Researcher: This site on the bacterial CRISPR-associated protein Cas2 mixes aromatic rings with charged and polar groups on a largely helical surface. A nanobody must cover the greasy parts without leaving polar atoms buried and unpaired.

The target sequence is: MKCYLIIYDLRKYGNYDALYEAIKSYGTWGKIAESTWAVVTSQSAAQIRDYLLRFLDNDDRLMVIKSGAEAAWKNTIAKNEWLKEQLIRV

The starting nanobody is: EVQLVESGGGLVQAGGSLRLSCAASGSIANFLNMGWYRQAPGKQRVVVASIFKSGAIAYSNSVKGRFTISRDNAKNTVYLQMNSLKPEDTAVYYCWLILGGGRDYWGQGTQVTVSS

The predicted pose of the binder on its target:
């Protein structure tokens, strides 16, 4: 299992509920900020990107990056204990 | 291995209804998303309706209020009830599913033709 950050910039004034449900469907997820989530999955970054693109517009921006073993944060939406468990791993 | 088999397509007059079925063989307990895509002549394949693992449902704006997606867990089958059909709904409809490991599967497609 690997932890990924999902970072987007939504360029249309539309309904992106399907994107949010797609991210949540990974089962282990945390919202970091308004445009940033963390997910835990056995998928690759490319597989996550390809899935989420189905719910984005052509002009939307998306980055999927594997988290490292070191992280620090302030005032994230997800709770501290969840972030410690997912981002600070061996 | 998962196989998807669609059925229920056909020719129908505008204003009519059809119900599509997609039966999945194999284990889908770890699915992320199941749903229906369609491809009209000369167009790209686009999402119509999806059921997420959470049970949440999403529809494209063009079918909201007319189409209803549902799932029978005991039969590993997803359905698309299509009401108030329009000529613009004419397309090949594909069942699609993606598993938690990231592998996805497509059905062979079933033709829906709506005559005016």

How do they meet?

Modeller: The structures here are computed, and every verdict on binding is a prediction drawn from a modelled interface, not a measurement. Numbering runs sequentially along each chain, not by an antibody scheme. Binder F52 in CDR2 lies against target A18, E21, A22 and F55. Binder L32, N33, W96 and I98 gather around target Y51, while target R54 makes a hydrogen bond with binder Y37 and a salt bridge with binder D104.

Researcher: What does the replacement F52Y do to the nanobody?

Modeller: Predicted affinity decreases sharply. The mutant cannot be placed reliably, so its contacts are unknown. Tyrosine adds only a hydroxyl, which suggests that the patch around target A18, A22 and F55 lacks the room or a polar partner for it.

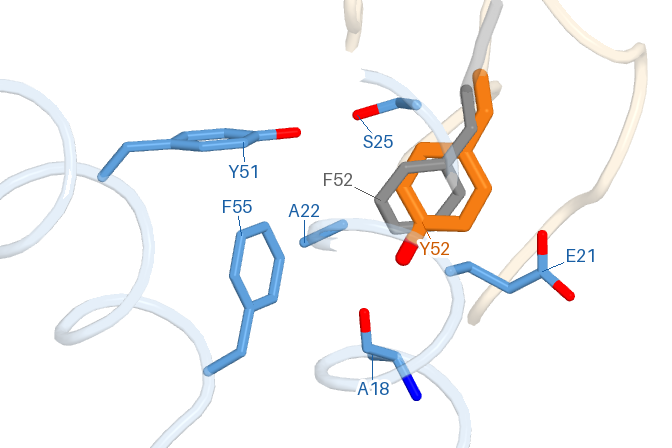
F52Y overlaid on the parent pose, with the old side chain gray, the new one orange, and target residues including A18, A22 and F55 blue. Each close-up shows one of several predicted models, with close polar atoms joined by dashes; some don't hold up in repeat predictions, and the text doesn't count them.

Researcher: And F52T?

Modeller: It decreases predicted affinity, again without a dependable pose. Threonine is probably too short and polar to cover the surface that the phenyl ring spans.

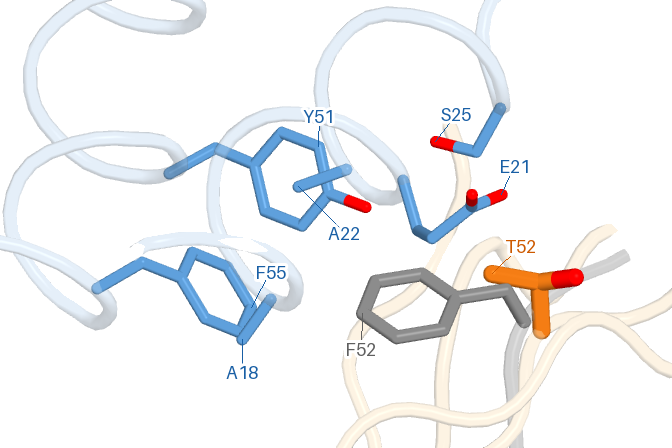
F52T beside target A18, E21, A22 and F55.

Researcher: What about L99P in CDR3?

Modeller: Predicted affinity decreases. The leucine only grazes target Q43, and the mutant's placement is uncertain, so contacts explain little. Proline may restrict the loop's backbone unfavorably.

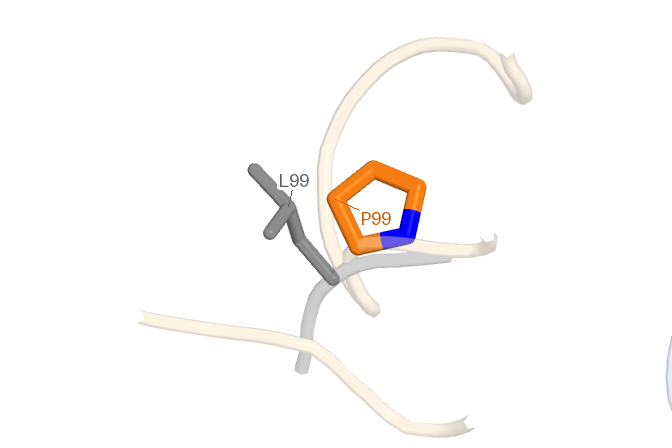
L99P in the binder.

Researcher: How does S50R in CDR2 fare?

Modeller: There is a large decrease in predicted affinity. Serine just reaches target F55, while the arginine mutant has no trustworthy pose. A long, charged side chain may not fit beside that ring.

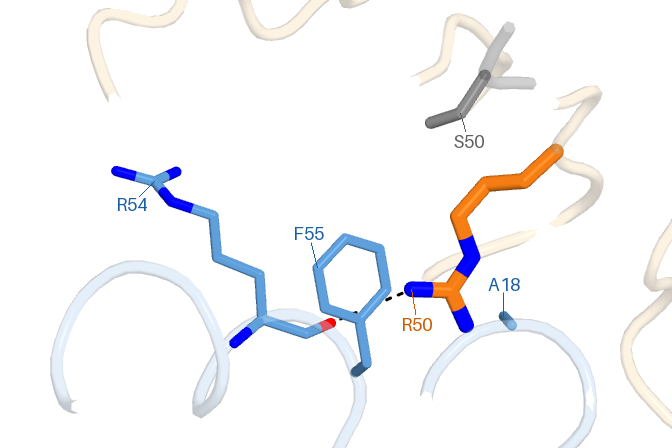
S50R with target A18, R54 and F55.

Researcher: What happens with S54T?

Modeller: Predicted affinity increases, and this mutant becomes the parent sequence. Threonine keeps serine's hydrogen bond to target E21 and adds contact with target K24 and S25, plausibly through its extra methyl group. Binder K53 also settles against target S25.

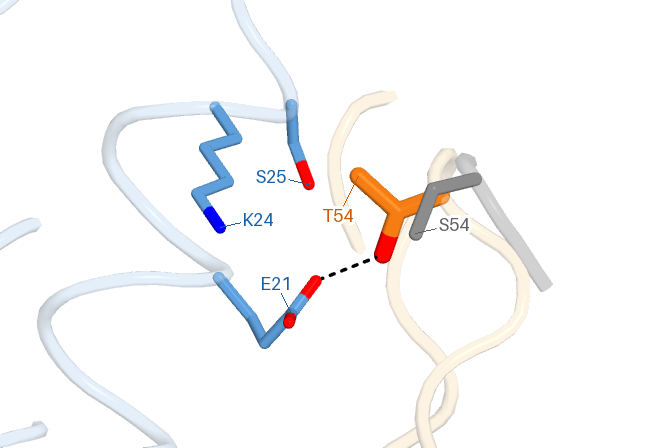
S54T with target E21, K24 and S25.

Researcher: What about N33F+T54N+A56N+G100N?

Modeller: Together they decrease predicted affinity, and the pose shifts. Binder position 33 moves from target Y51 to F55, the hydrogen bond to target E21 passes from binder position 54 to 56, and position 100 loses its backbone bond to target Q43. Binder K64 gains a salt bridge with target D17, but binder L32 leaves target S25 and Y26, and binder Y37 releases target R54. No single replacement can be blamed.

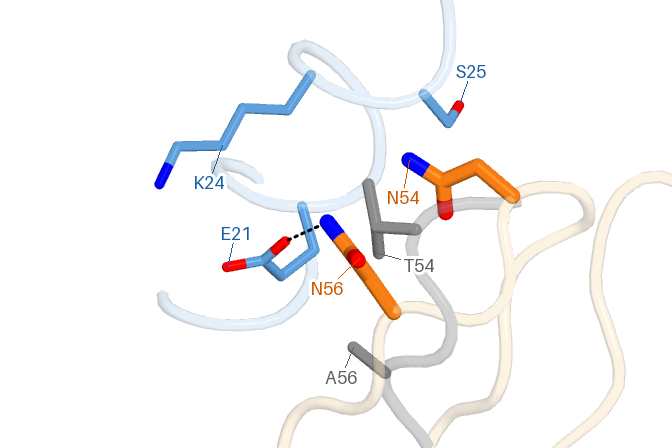
T54N and A56N with target E21, K24 and S25.

Researcher: And I98V in CDR3?

Modeller: Predicted affinity decreases. Valine rests on target Y51 as isoleucine does, but binder T54 loses contact with target S25. Having one carbon fewer may loosen the fit, though the local contacts do not show it.

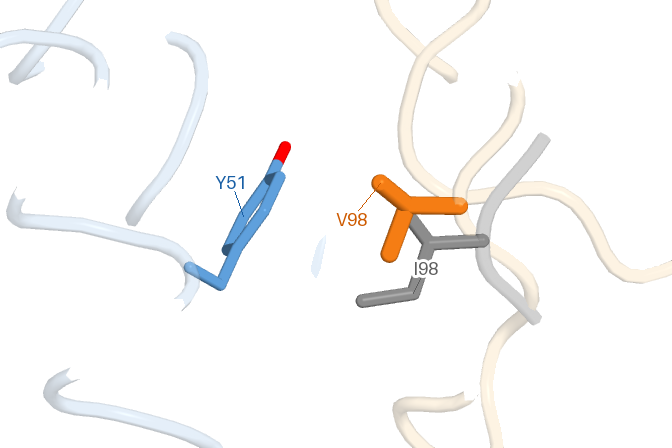
I98V beside target Y51.

Researcher: What does N33G in CDR1 do?

Modeller: Predicted affinity increases greatly, making this the parent sequence. Asparagine leans on target Y51, whereas glycine hardly reaches it. The binder's framework now engages: V47 meets target R54 and F55, and binder Q44 hydrogen-bonds to target N58. In exchange, binder Y37 loses its bond to target R54, and binder T54 loses its bond to target E21 and its contact with K24. Removing the side chain may let the nanobody seat itself better overall.

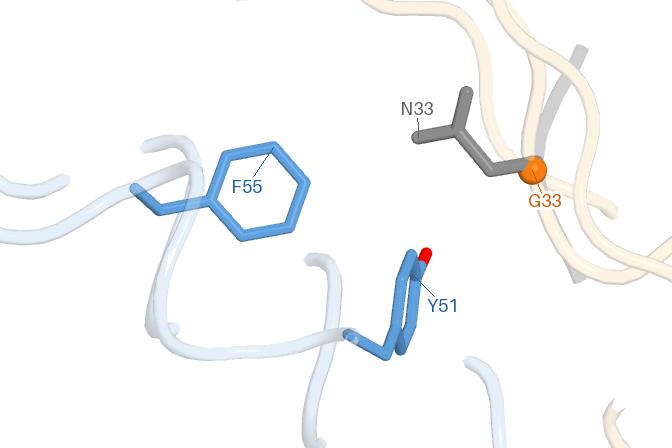
N33G with target Y51 and F55.

Researcher: How about A58V in CDR2?

Modeller: Predicted affinity is essentially unchanged, so the parent sequence stays. Valine keeps alanine's contacts with target D17 and A18 and adds E21, but binder Y59 loses its backbone hydrogen bond to target N15. The gain and loss may cancel.

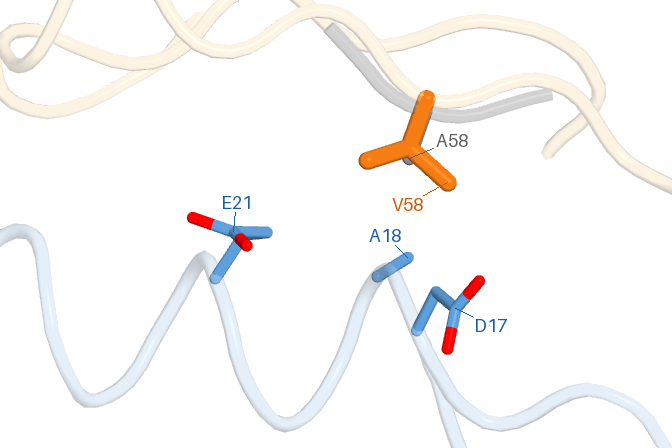
A58V with target D17, A18 and E21.

Researcher: What comes of K53S+I98V+G100V+G101S?

Modeller: The combination increases predicted affinity, and all four enter the parent sequence. Where lysine only brushes target S25, binder S53 hydrogen-bonds to that residue's backbone. Binder V98 stays on target Y51, V100 keeps the backbone bond to target Q43, and S101 remains at the fringe of target Q43 and Q47. Binder T54 loses target S25, and binder W96 loses target Y51. The new hydrogen bond is a plausible contributor, but nothing isolates it. I98V alone is unfavorable in an earlier parent, so it may simply be carried along.

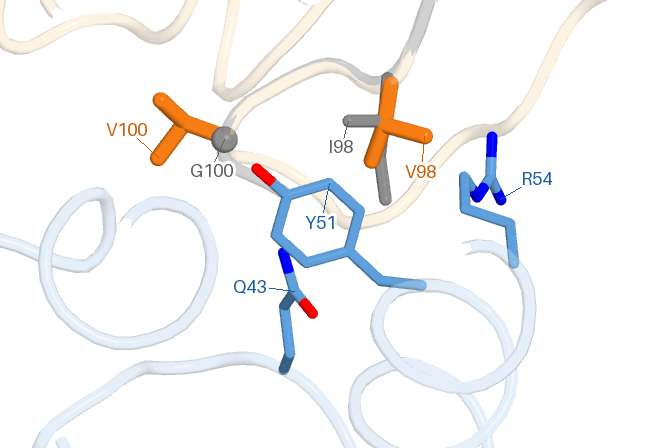
G100V and I98V with target Q43, Y51 and R54.

Researcher: What does S50D do in this background?

Modeller: Predicted affinity decreases. Aspartate presses more closely on target F55 than serine does, while binder V47 loses target R54 and F55, and binder N61 loses its hydrogen bond to target N15. Binder Y37 and W96 gain contact with target R54 and Y51 respectively, apparently without compensating. A carboxylate is probably costly to bury against a phenyl ring.

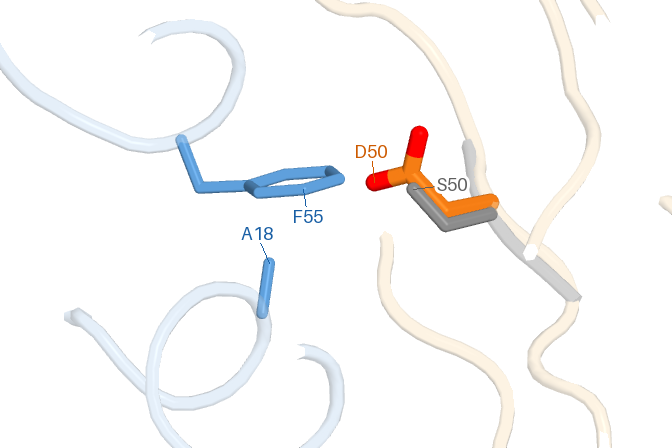
S50D with target A18 and F55.

Researcher: And its neutral counterpart, S50N?

Modeller: This also decreases predicted affinity. Like serine, asparagine only skims target F55. Binder W96 gains target Y51 and binder W106 gains target R54, but V47 again loses its partners, and binder L32 loses target S25. Charge cannot be the whole explanation. Arginine, aspartate and asparagine are all larger than serine, which suggests limited room.

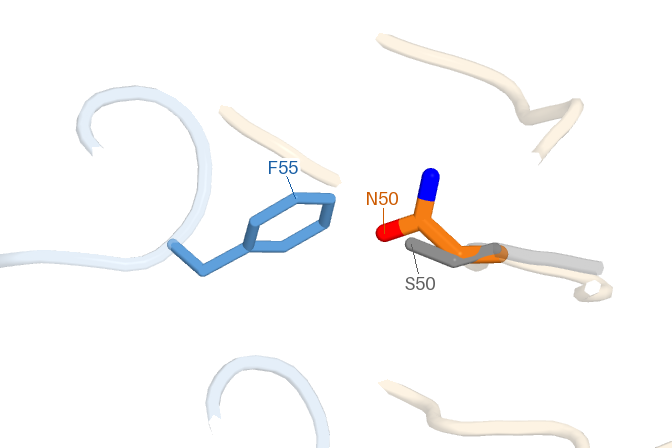
S50N beside target F55.

Researcher: How does A58V behave in the current parent sequence?

Modeller: Predicted affinity holds about level. Alanine here touches target A18, and valine extends that to D17 and E21, while binder Q44 comes against target N58. The extra contact brings no clear benefit, and alanine stays.

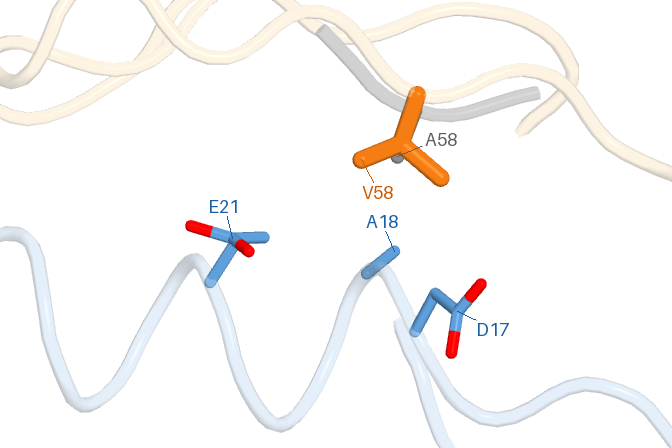
A58V beside target D17, A18 and E21.

Researcher: What about F52E?

Modeller: A steep decrease in predicted affinity follows. The parent's ring spans target A18, E21, A22, S25 and F55, whereas the mutant finds no convincing placement. Glutamate would put a negative charge on a mostly nonpolar patch beside target E21, which is likely to repel it.

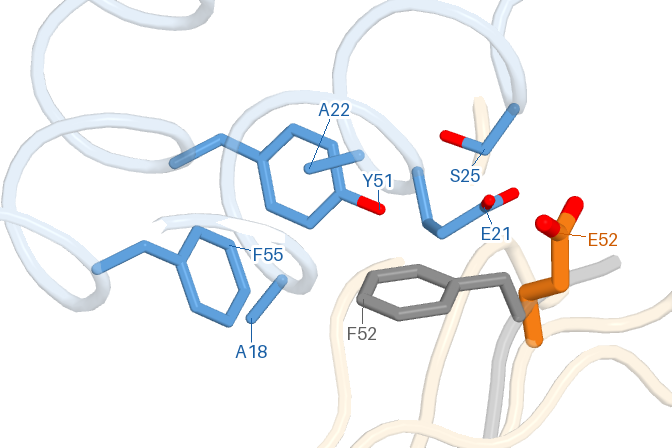
F52E overlaid on the parent pose, with target A18, E21, A22, S25 and F55.

Researcher: And L32D+S50D+F52V+S101A?

Modeller: Predicted affinity decreases greatly, and no reliable pose emerges. Binder L32, which covers target S25, Y26 and Y51, becomes charged, and the F52 ring disappears. Binder positions 50 and 101 make only light contact in the parent, though S50D is unfavorable alone. Lost hydrophobic cover is a reasonable inference, but the contributions cannot be separated.

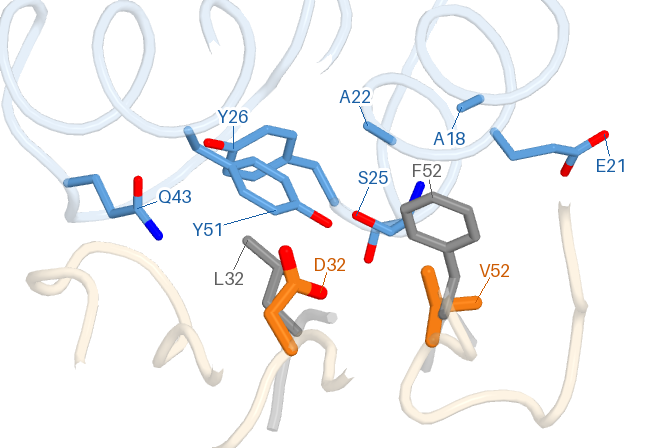
F52V and L32D overlaid on the parent pose, with target A18, A22, S25, Y26 and Y51.

Researcher: What happens with I28T+I57L+A58V+R103A?

Modeller: There is no appreciable change in predicted affinity, and the parent sequence is kept. Binder positions 28 and 57 have no lasting target contact before or after, and position 103 only grazes target Q47 either way. Binder V58 again adds target D17 and E21 to A18. These positions appear peripheral.

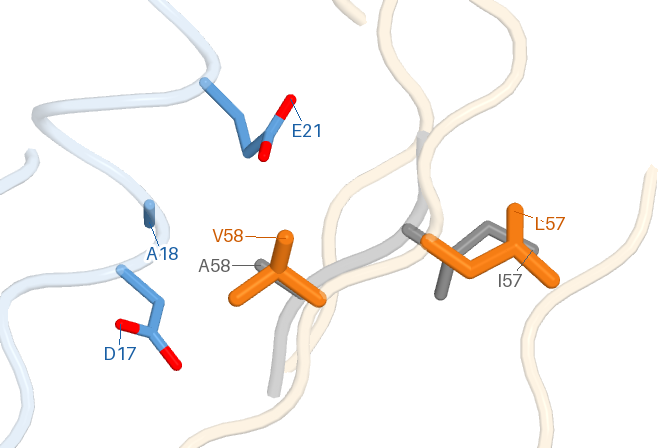
A58V and I57L with target D17, A18 and E21.

Researcher: How does A58P fare?

Modeller: Predicted affinity stays about the same, so it is not adopted. Proline reaches target D17 and E21 as well as A18. Binder Q44 meets target N58 and bonds to its backbone, and binder F52 gains target Y51. As with valine, more contacts need not mean tighter predicted binding.

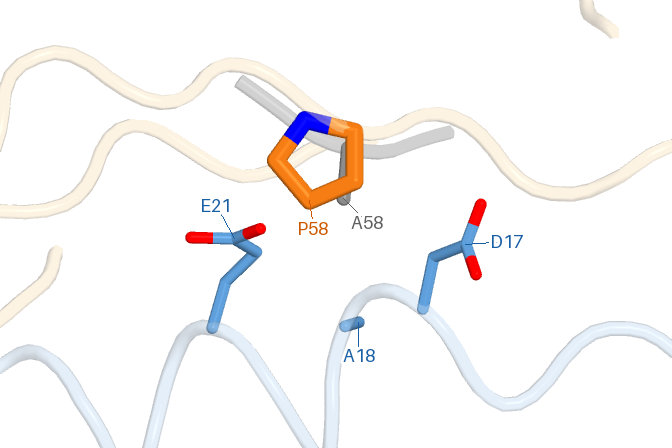
A58P with target D17, A18 and E21.

Researcher: Which design is best overall?

Modeller: It carries N33G+K53S+S54T+I98V+G100V+G101S, and its predicted affinity increases greatly over the start, with a confidently modelled interface.

Its sequence is: EVQLVESGGGLVQAGGSLRLSCAASGSIANFLGMGWYRQAPGKQRVVVASIFSTGAIAYSNSVKGRFTISRDNAKNTVYLQMNSLKPEDTAVYYCWLVLVSGRDYWGQGTQVTVSS

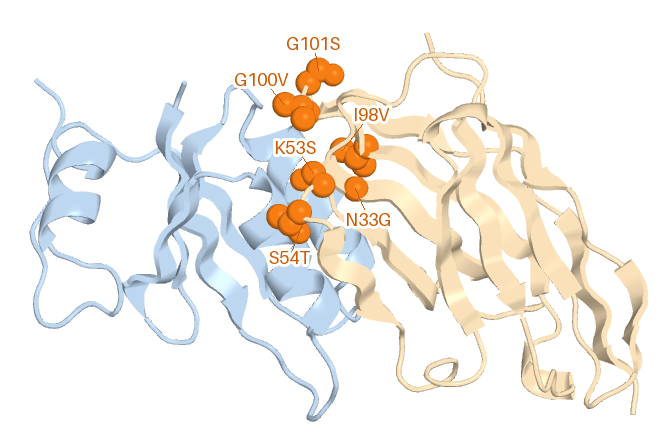
The whole final complex, with the target pale blue, the binder pale orange, and side chains that differ from the start as orange spheres.

Researcher: What does this target want from a binder?

Modeller: The predictions favor hydrophobic cover for its helices. That means phenylalanine at binder position 52 over target A18, A22 and F55, leucine at 32 against target Y26 and Y51, an aliphatic side chain at 98 on target Y51, and binder V47 and W96 against target R54 and F55.

Polar links surround that core in the favored model. Binder D104 pairs with target R54, binder S53 bonds to the backbone of target S25, the binder's backbone at 100 bonds to target Q43, and binder N61 and the Y59 backbone hold target N15. Most of these links are not tested individually.

The predictions also favor small residues in two places, glycine at binder position 33 and serine at 50. Threonine at 54 helps when introduced, although its contacts later fade, and position 58 accepts alanine, valine or proline. They argue against swapping F52 for a polar or charged residue, even tyrosine, against enlarging position 50, and against proline at 99.